The starting design was a 67-residue minibinder against a type II toxin-antitoxin system toxin of the RelE/ParE family from Aeromonas hydrophila. Every structure and binding outcome described here was predicted by computation, and none came from an assay.

Target sequence: MFNVSITQTAIECALDIEAFNTPKLGQDKAQALAESLLDDAEEHLSENPMRFRVCPSLASFGVVIRERIDDRRYRTLFSVDEVKGSVEVLLILHERQDIQGALTRHLLSYKLE

Starting design: MSKLEILLLIMIALSGILSPEEMRKVEFVKKEDDGDIIFIYKVGDRYLEVTIFKDGDKLKPRIIEIN

This is the structural model for those sequences.
């Protein structure tokens, strides 16, 4: 069993998903969706997280980040530390969102110039 | 230093020199960690070194072409 932690950037992704879906689903259902994405990450990544493939577009930059894509078309991006037995959930995106856009939205405060 | 922040800094540094087409051809060569974090990339016949370093409270990239 791996210890799964949810990073602040992943929490912000979930909040963006909630906000994006609130007009159509209502706040209660949008919140439930966002919470389920976090719960599913903890459930599915705690056991054998290495079964999910390395994100190919990130591998070309020398960054090993794995992805789980669920049946609702959400992509959960995470890193695995096999030595510590831990998983860090880094981003949660709908399949149509690009990774660079997500990084810009969530890391801008570290990059104010 | 998070993997996401490092990735964004690498992309910023490379895009400052490389066209979008060249960005798609980037090959990771190696990573070195000697005080600063250094990534070596190959694009065609060119070798590029991206260094991630701390400048005060901020992380910044530096890029040079290696011959």
């Amino acid at each position: 069993m791996f210890n799964v932690s949810i990073t602040q950037t992943a929490i912000e992704c979930a909040l963006d998903i909630e906000a994006f879906n609130t007009p159509k689903l209502g706040q209660d259902k949008a919140q439930a969706l966002a919470e389920s994405l976090l719960d599913d990450a903890e459930e599915h990544l705690s056991e054998n997280p290495m079964r999910f493939r390395v994100c190919p577009s990130l591998a070309s930059f020398g960054v090993v980040i794995r992805e789980r894509i669920d049946d609702r078309r959400y992509r959960t991006l995470f890193s695995v530390d096999e030595v510590k037995g831990s998983v860090e959930v880094l981003l949660i995106l709908h399949e149509r969102q690009d990774i660079q856009g997500a990084l810009t939205r969530h890391l801008l405060s570290y990059k104010l110039e | 230093m998070s993997k996401l922040e490092i990735l964004l800094l690498i992309m910023i540094a490379l895009s400052g020199i490389l066209s979008p087409e060249e960005m798609r051809k980037v090959e990771f060569v190696k990573k070195e960690d000697d005080g600063d974090i250094i990534f070596i990339y190959k694009v065609g016949d060119r070798y590029l070194e991206v260094t991630i370093f701390k400048d005060g409270d901020k992380l910044k990239p530096r890029i040079i072409e290696i011959n």

The binder's first helix lay along a largely hydrophobic surface, with Leu4 against target Thr9 and Leu90, Leu7 against target Leu58, Phe61 and Leu103, and Leu8 against target Leu107 and Lys111. Binder Met11, Leu14, Met23, Val26, Phe28 and Tyr41 also gathered around target Phe61. Hydrogen bonds ran from binder Lys3, Phe28 and Tyr41 to the backbone of target Val64, Ser60 and Phe61, respectively.

## Mutant 1: K3E, R24Y, F28V

Binder Lys3 touched target Val63, Ile65 and Ser79 besides bonding to Val64, while Arg24 had no stable partner. Phe28, in the first strand, lay against target Ser60, Phe61 and Gly62.

The modelled interface improved, and this mutant became the running best. Tyr24 hydrogen-bonded to target Asp98 and rested against Gln100, Glu3 kept the Val64 bond, and Val28 retained the phenylalanine's contacts. Binder Leu7 also reached target Val63, while Lys31 and Phe39 met target Gly62. The tyrosine's new foothold may have helped, as may a smaller strand residue, but their effects were not separated.

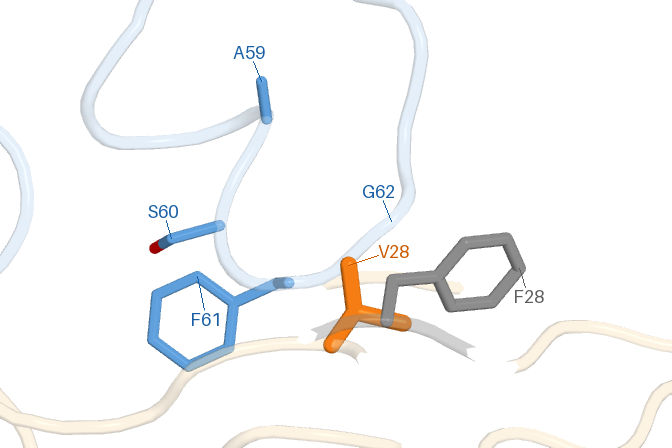
F28V beside target Ser60, Phe61 and Gly62, with the old side chain gray, the new one orange and target residues blue. Only one of the repeated predictions is pictured each time, with dashes for its possible hydrogen bonds; the text counts only contacts that most of the models share.

## Mutant 2: L8A, V26Q

Binder Leu8 contacted target Leu103 and Leu107, and the loop residue Val26 touched target Phe61.

Predicted affinity fell, so neither mutation was kept. Ala8 reached only Leu107, while Gln26 stayed against Phe61 and hydrogen-bonded to target Ser60. That bond may not have repaid the lost hydrophobic contact.

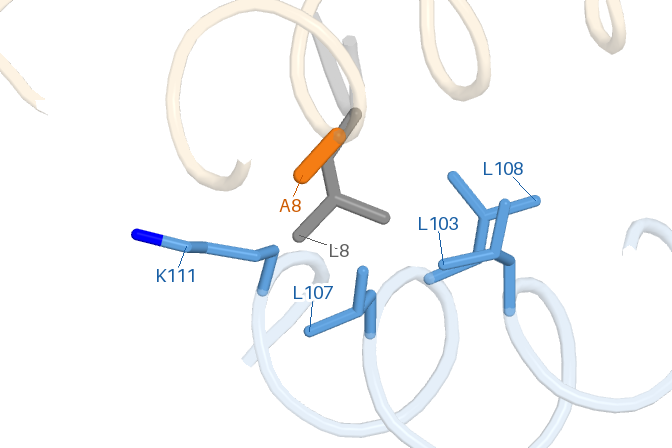
L8A with target Leu103 and Leu107.

## Mutant 3: I6T, L7E

Binder Ile6 only grazed target Val63, whereas Leu7 sat among target Leu58, Phe61, Val63 and Leu103.

The modelled interface deteriorated sharply, leaving no reliable placement for the binder, and the pair was discarded. Burying a carboxylate among nonpolar side chains is costly, which made L7E the likelier cause.

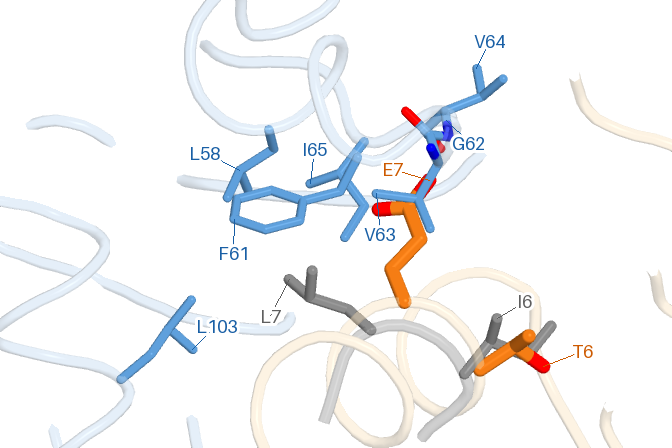
L7E and I6T laid onto the earlier design's pose, with target Leu58, Phe61, Val63 and Leu103.

## Mutant 4: M11Q, E27R

In the running best, binder Met11 touched target Leu103, and Glu27 brushed target Ser60.

Predicted affinity stayed about level, and the running best stood. Gln11 hydrogen-bonded to target Gln100, Arg27 remained marginal, and binder Met23 lost target Phe61. A polar gain may have balanced the nonpolar losses.

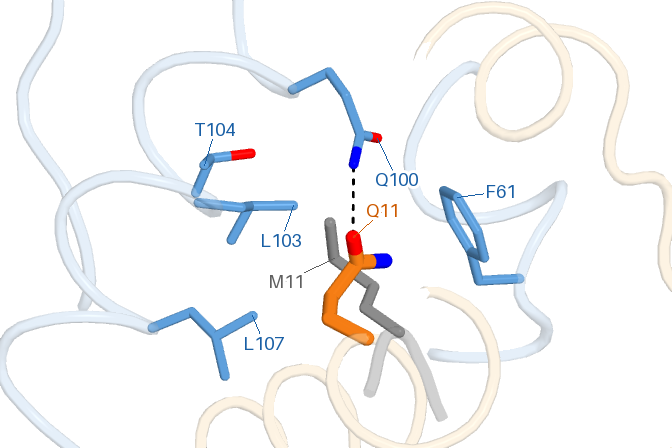
M11Q with target Phe61, Gln100 and Leu103.

## Mutant 5: L4M, V28Q

Binder Leu4 rested on target Leu90. Val28 shared a backbone hydrogen bond with target Ser60 and touched Phe61 and Gly62.

A steep fall in predicted affinity ruled this mutant out, and its binding mode was uncertain. Glutamine favors strands less than valine does and might have unsettled the backbone pairing, though the more flexible Met4 could also have contributed.

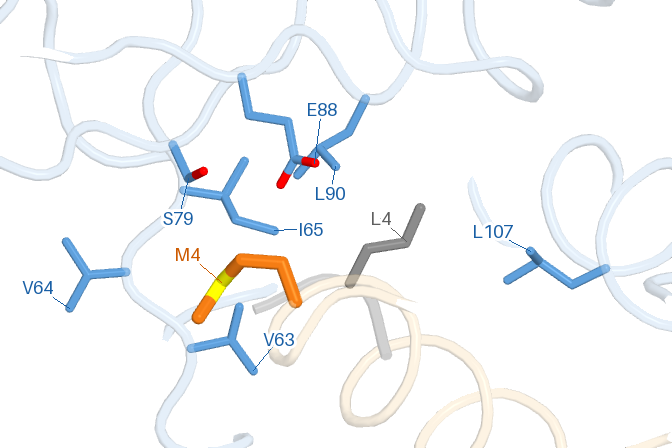
L4M with target Ile65, Ser79 and Leu90.

## Mutant 6: E3Q, L7Y, K31G

Binder Glu3 bonded to the backbone of target Val64 and touched Ile65 and Ser79. Leu7 occupied its hydrophobic pocket, and Lys31 bonded to the backbone of target Gly62.

The modelled interface deteriorated greatly, and all three mutations were dropped. Gln3 preserved the Val64 bond, but Tyr7 lost target Phe61, Gly31 made no lasting contact, and binder Tyr24 lost its bond to target Asp98. A bulky, hydroxyl-bearing ring may have fitted the pocket poorly, with the missing lysine adding to the cost.

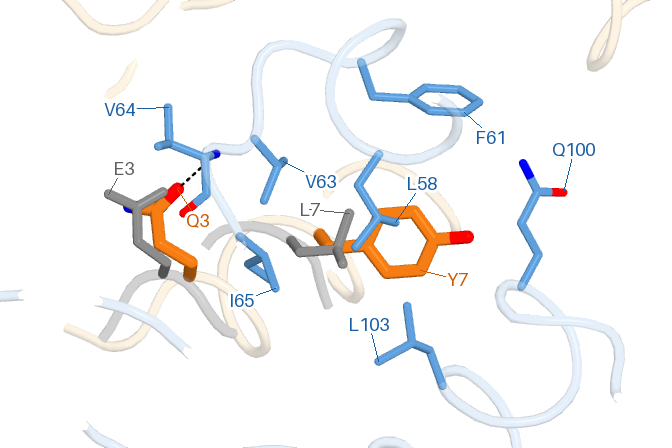
L7Y and E3Q with target Leu58, Phe61, Val63, Val64 and Leu103.

## Mutant 7: I6V, E27P

Binder Ile6 and Glu27 made only glancing contact, with target Val63 and Ser60 respectively.

Predicted affinity fell heavily, and the running best was unchanged. No dependable pose emerged, and such light contacts did not explain why. Proline lacks a backbone NH and restricts the chain, so it may have distorted the strand just before Val28.

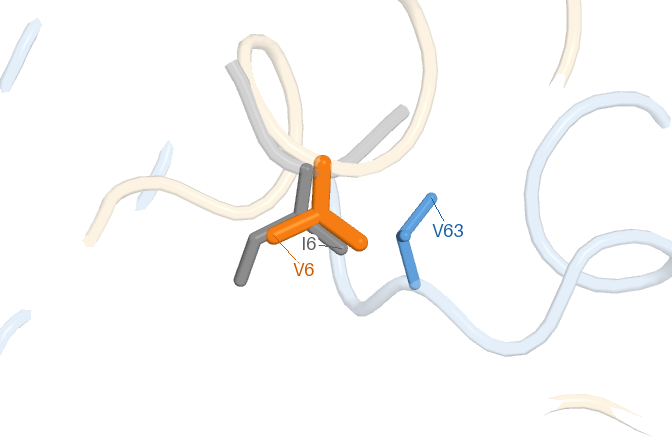
I6V laid onto the earlier design's pose, with target Val63.

## Mutant 8: S2N

Binder Ser2, just ahead of the first helix, skimmed target Glu88.

Predicted affinity rose, and S2N joined the running best. Asn2 lay against target Leu90 and binder Leu4 gained target Leu91, although Glu3 lost its bond to target Val64. The larger side chain probably seated this end of the helix better against the target's strands.

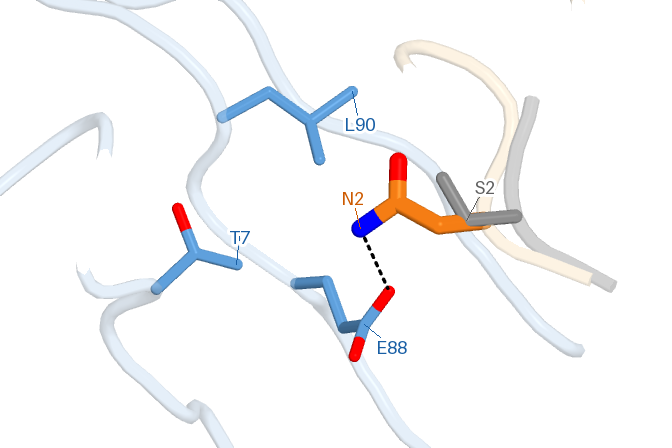
S2N with target Thr7, Glu88 and Leu90.

## Mutant 9: E3M, V26W

Binder Glu3 now touched target Ile65 and Ser79, while Val26 bordered target Phe61.

The modelled interface deteriorated severely, and both mutations were set aside. The binder could not be placed with confidence. Tryptophan may have overfilled the space around Phe61, or position 3 may need a polar group.

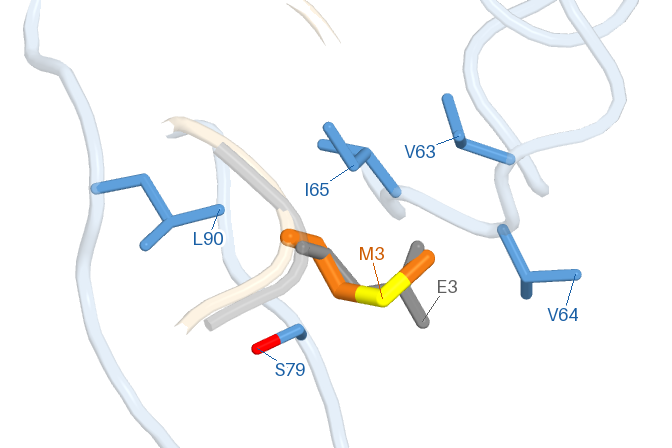
E3M with target Val64, Ile65 and Ser79.

## Mutant 10: L7F, I12K, V28I

Binder Leu7 filled the pocket by target Phe61, Ile12 touched target Leu107 and Lys111, and Val28 paired with target Ser60.

Predicted affinity fell, and the mutant was not adopted. Phe7 and Ile28 kept their predecessors' partners, while Lys12 only brushed target Leu112 and Glu113. Binder Met11 shifted from target Leu103 to Phe61, and Leu4 lost target Thr9. The larger side chains may have nudged the helix out of position.

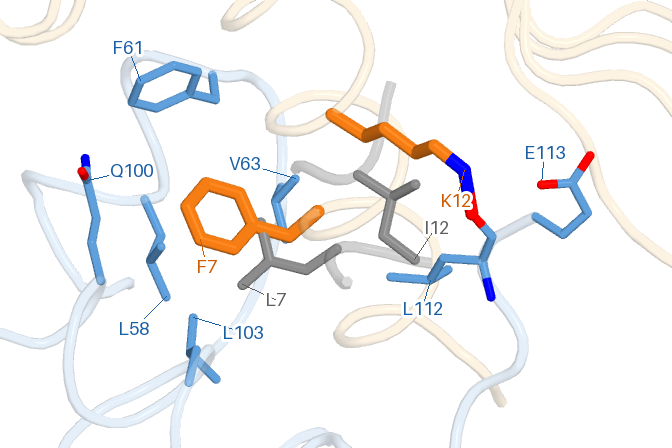
L7F and I12K with target Phe61, Leu103, Leu112 and Glu113.

## Mutant 11: I6K, I12K

Binder Ile6 lay at the fringe of target Val63, and Ile12 met target Leu107 and Lys111.

The modelled interface improved, and both lysines were carried forward. Lys6 made firmer contact with Val63, Lys12 kept Leu107, and binder Glu3 regained its bond to target Val64. Lysine plausibly suits these edge positions because its hydrocarbon stem can cover a nonpolar residue while its charge stays in water. I12K was thus tolerated here, pointing suspicion in the previous mutant toward L7F or V28I.

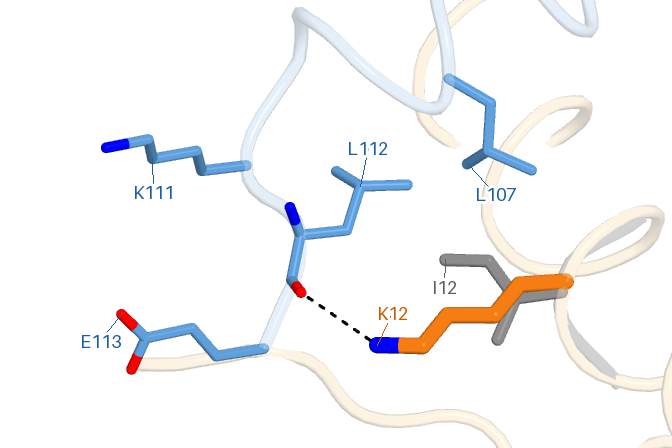
I12K with target Leu107, Lys111 and Glu113.

## Mutant 12: E5Y, L14I

Binder Glu5 lay against target Tyr110 and hydrogen-bonded to it, and Leu14 touched target Phe61.

Predicted affinity fell, leaving the running best in place. Tyr5 touched target Tyr110 and Leu112 without the hydrogen bond. Ile14 still met Phe61, but binder Met23 no longer did. Either the lost bond or isoleucine's branching within the helix could have been responsible.

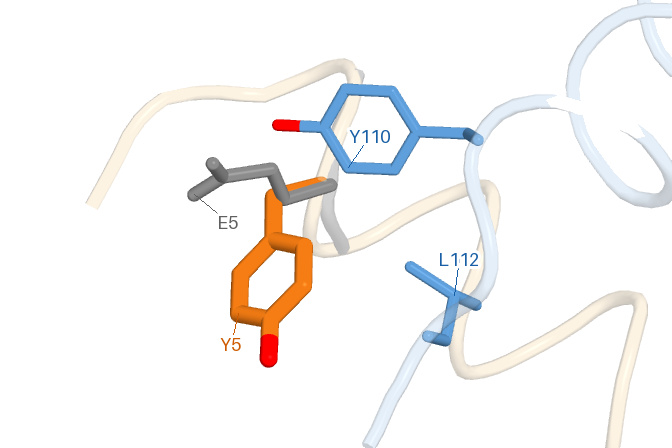
E5Y with target Tyr110 and Leu112.

## Mutant 13: E5R, F39A

Binder Glu5 had its bond to target Tyr110, and Phe39, in the second strand, covered target Gly62.

The modelled interface deteriorated, and neither mutation was retained. Arg5 merely grazed target Tyr110 and Leu112, Ala39 had no lasting partner, and binder Lys6 lost target Val63. Both replacements of Glu5 gave up its hydrogen bond, suggesting that it was useful, though removing the Phe39 ring may have mattered as much.

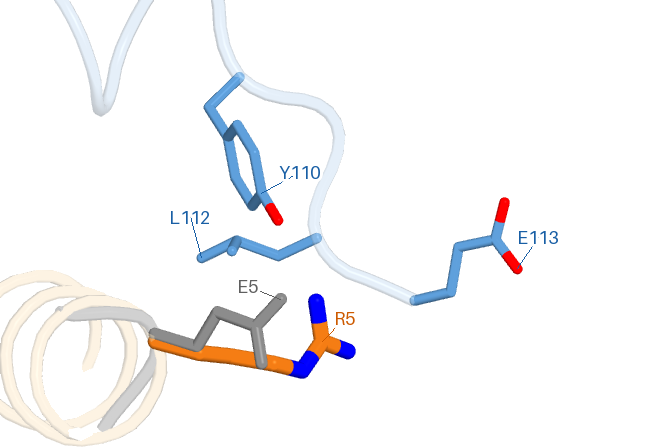
E5R with target Tyr110, Leu112 and Glu113.

## Mutant 14: L7M, L8V, K58W

Binder Leu7 and Leu8 both touched target Leu103, with Leu8 also reaching Leu107 and Tyr110. Binder Lys58 formed a salt bridge with target Glu113.

Predicted affinity fell, and the mutations were abandoned. Met7 and Val8 both lost Leu103, Val8 also lost Tyr110, and Trp58 found no stable partner. Like alanine, valine seemed too short at position 8, although the missing salt bridge offered another explanation.

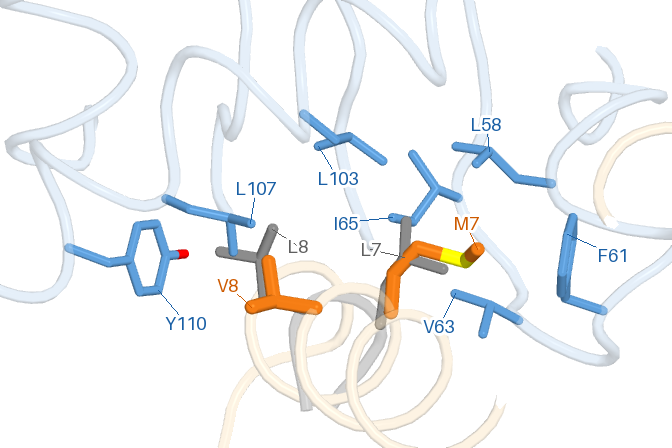
L7M and L8V with target Phe61, Leu103, Leu107 and Tyr110.

## Mutant 15: M11K

Binder Met11 rested against target Leu103.

This lone mutation made the modelled interface deteriorate, so methionine stayed. Lys11 touched target Phe61 instead, binder Tyr24 lost target Asp98 and Gln100, and Lys6 lost target Val63. Since neutral glutamine had been tolerated alongside E27R, charge near the hydrophobic patch was a likelier problem than polarity alone.

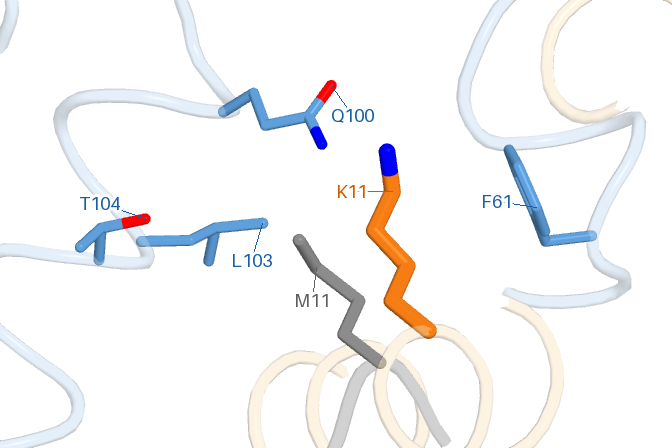
M11K with target Phe61, Gln100 and Leu103.

## Mutant 16: S15M, Y41H

Binder Ser15 had no regular target contact. Tyr41 touched target Phe61 and hydrogen-bonded to its backbone.

Predicted affinity rose, making this the running best. Met15 lightly touched target Thr104 and Leu107, His41 preserved both of the tyrosine's interactions, and binder Ile10 and Met11 gained Phe61. The smaller ring may have let the helix close around Phe61, or methionine may have extended the nonpolar face.

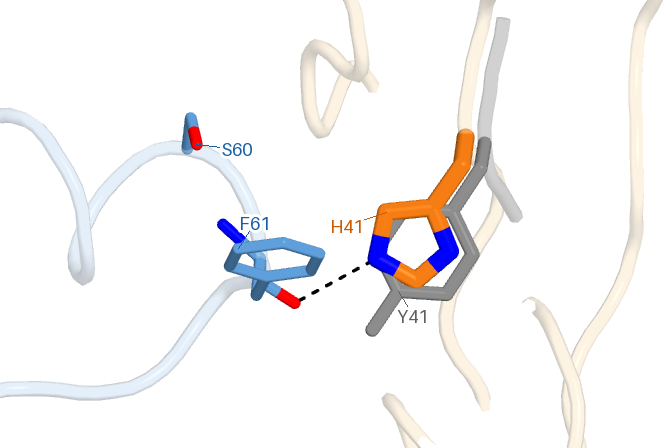
Y41H with target Ser60 and Phe61.

## The final design

The best design overall was mutant 16, carrying S2N, K3E, I6K, I12K, S15M, R24Y, F28V and Y41H. Its interface was modelled with confidence, and its predicted affinity was far above the starting design's.

Final design: MNELEKLLLIMKALMGILSPEEMYKVEVVKKEDDGDIIFIHKVGDRYLEVTIFKDGDKLKPRIIEIN

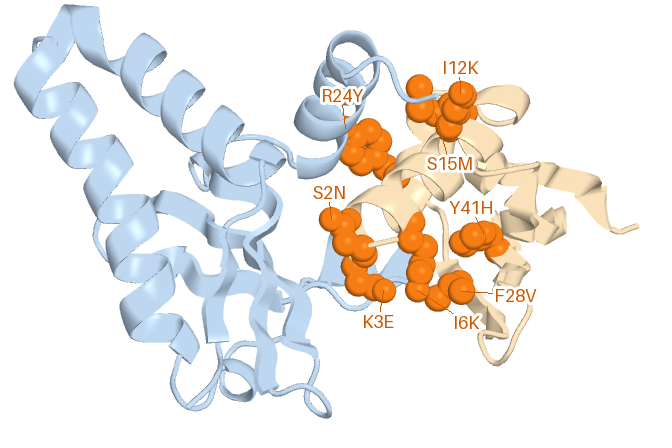
The whole final complex, with the target pale blue, the binder pale orange and side chains that differ from the start as orange spheres.

## What this target wants

The predictions favored a hydrophobic enclosure for target Phe61, formed by binder Leu7, Ile10, Met11, Leu14, Met23 and Val26, with Leu4 against target Leu90 and Leu91, and Leu8 against target Leu103 and Leu107. Leucine appeared best at positions 7 and 8, although neither was mutated alone.

Around this center, they favored hydrogen bonds to the target's backbone, from binder Val28 to Ser60, His41 to Phe61, Lys31 to Gly62 and Glu3 to Val64, along with Tyr24 reaching target Asp98 and Phe39 covering target Gly62. The edges accepted polar side chains, with asparagine at binder position 2 and lysines at 6 and 12.

The clearest feature to avoid was lysine at binder position 11. On evidence from combined mutations, the predictions also disfavored charge or aromatic bulk at 7, shorter side chains at 8, replacement of Glu5, tryptophan at 26, proline at 27 and glutamine at 28.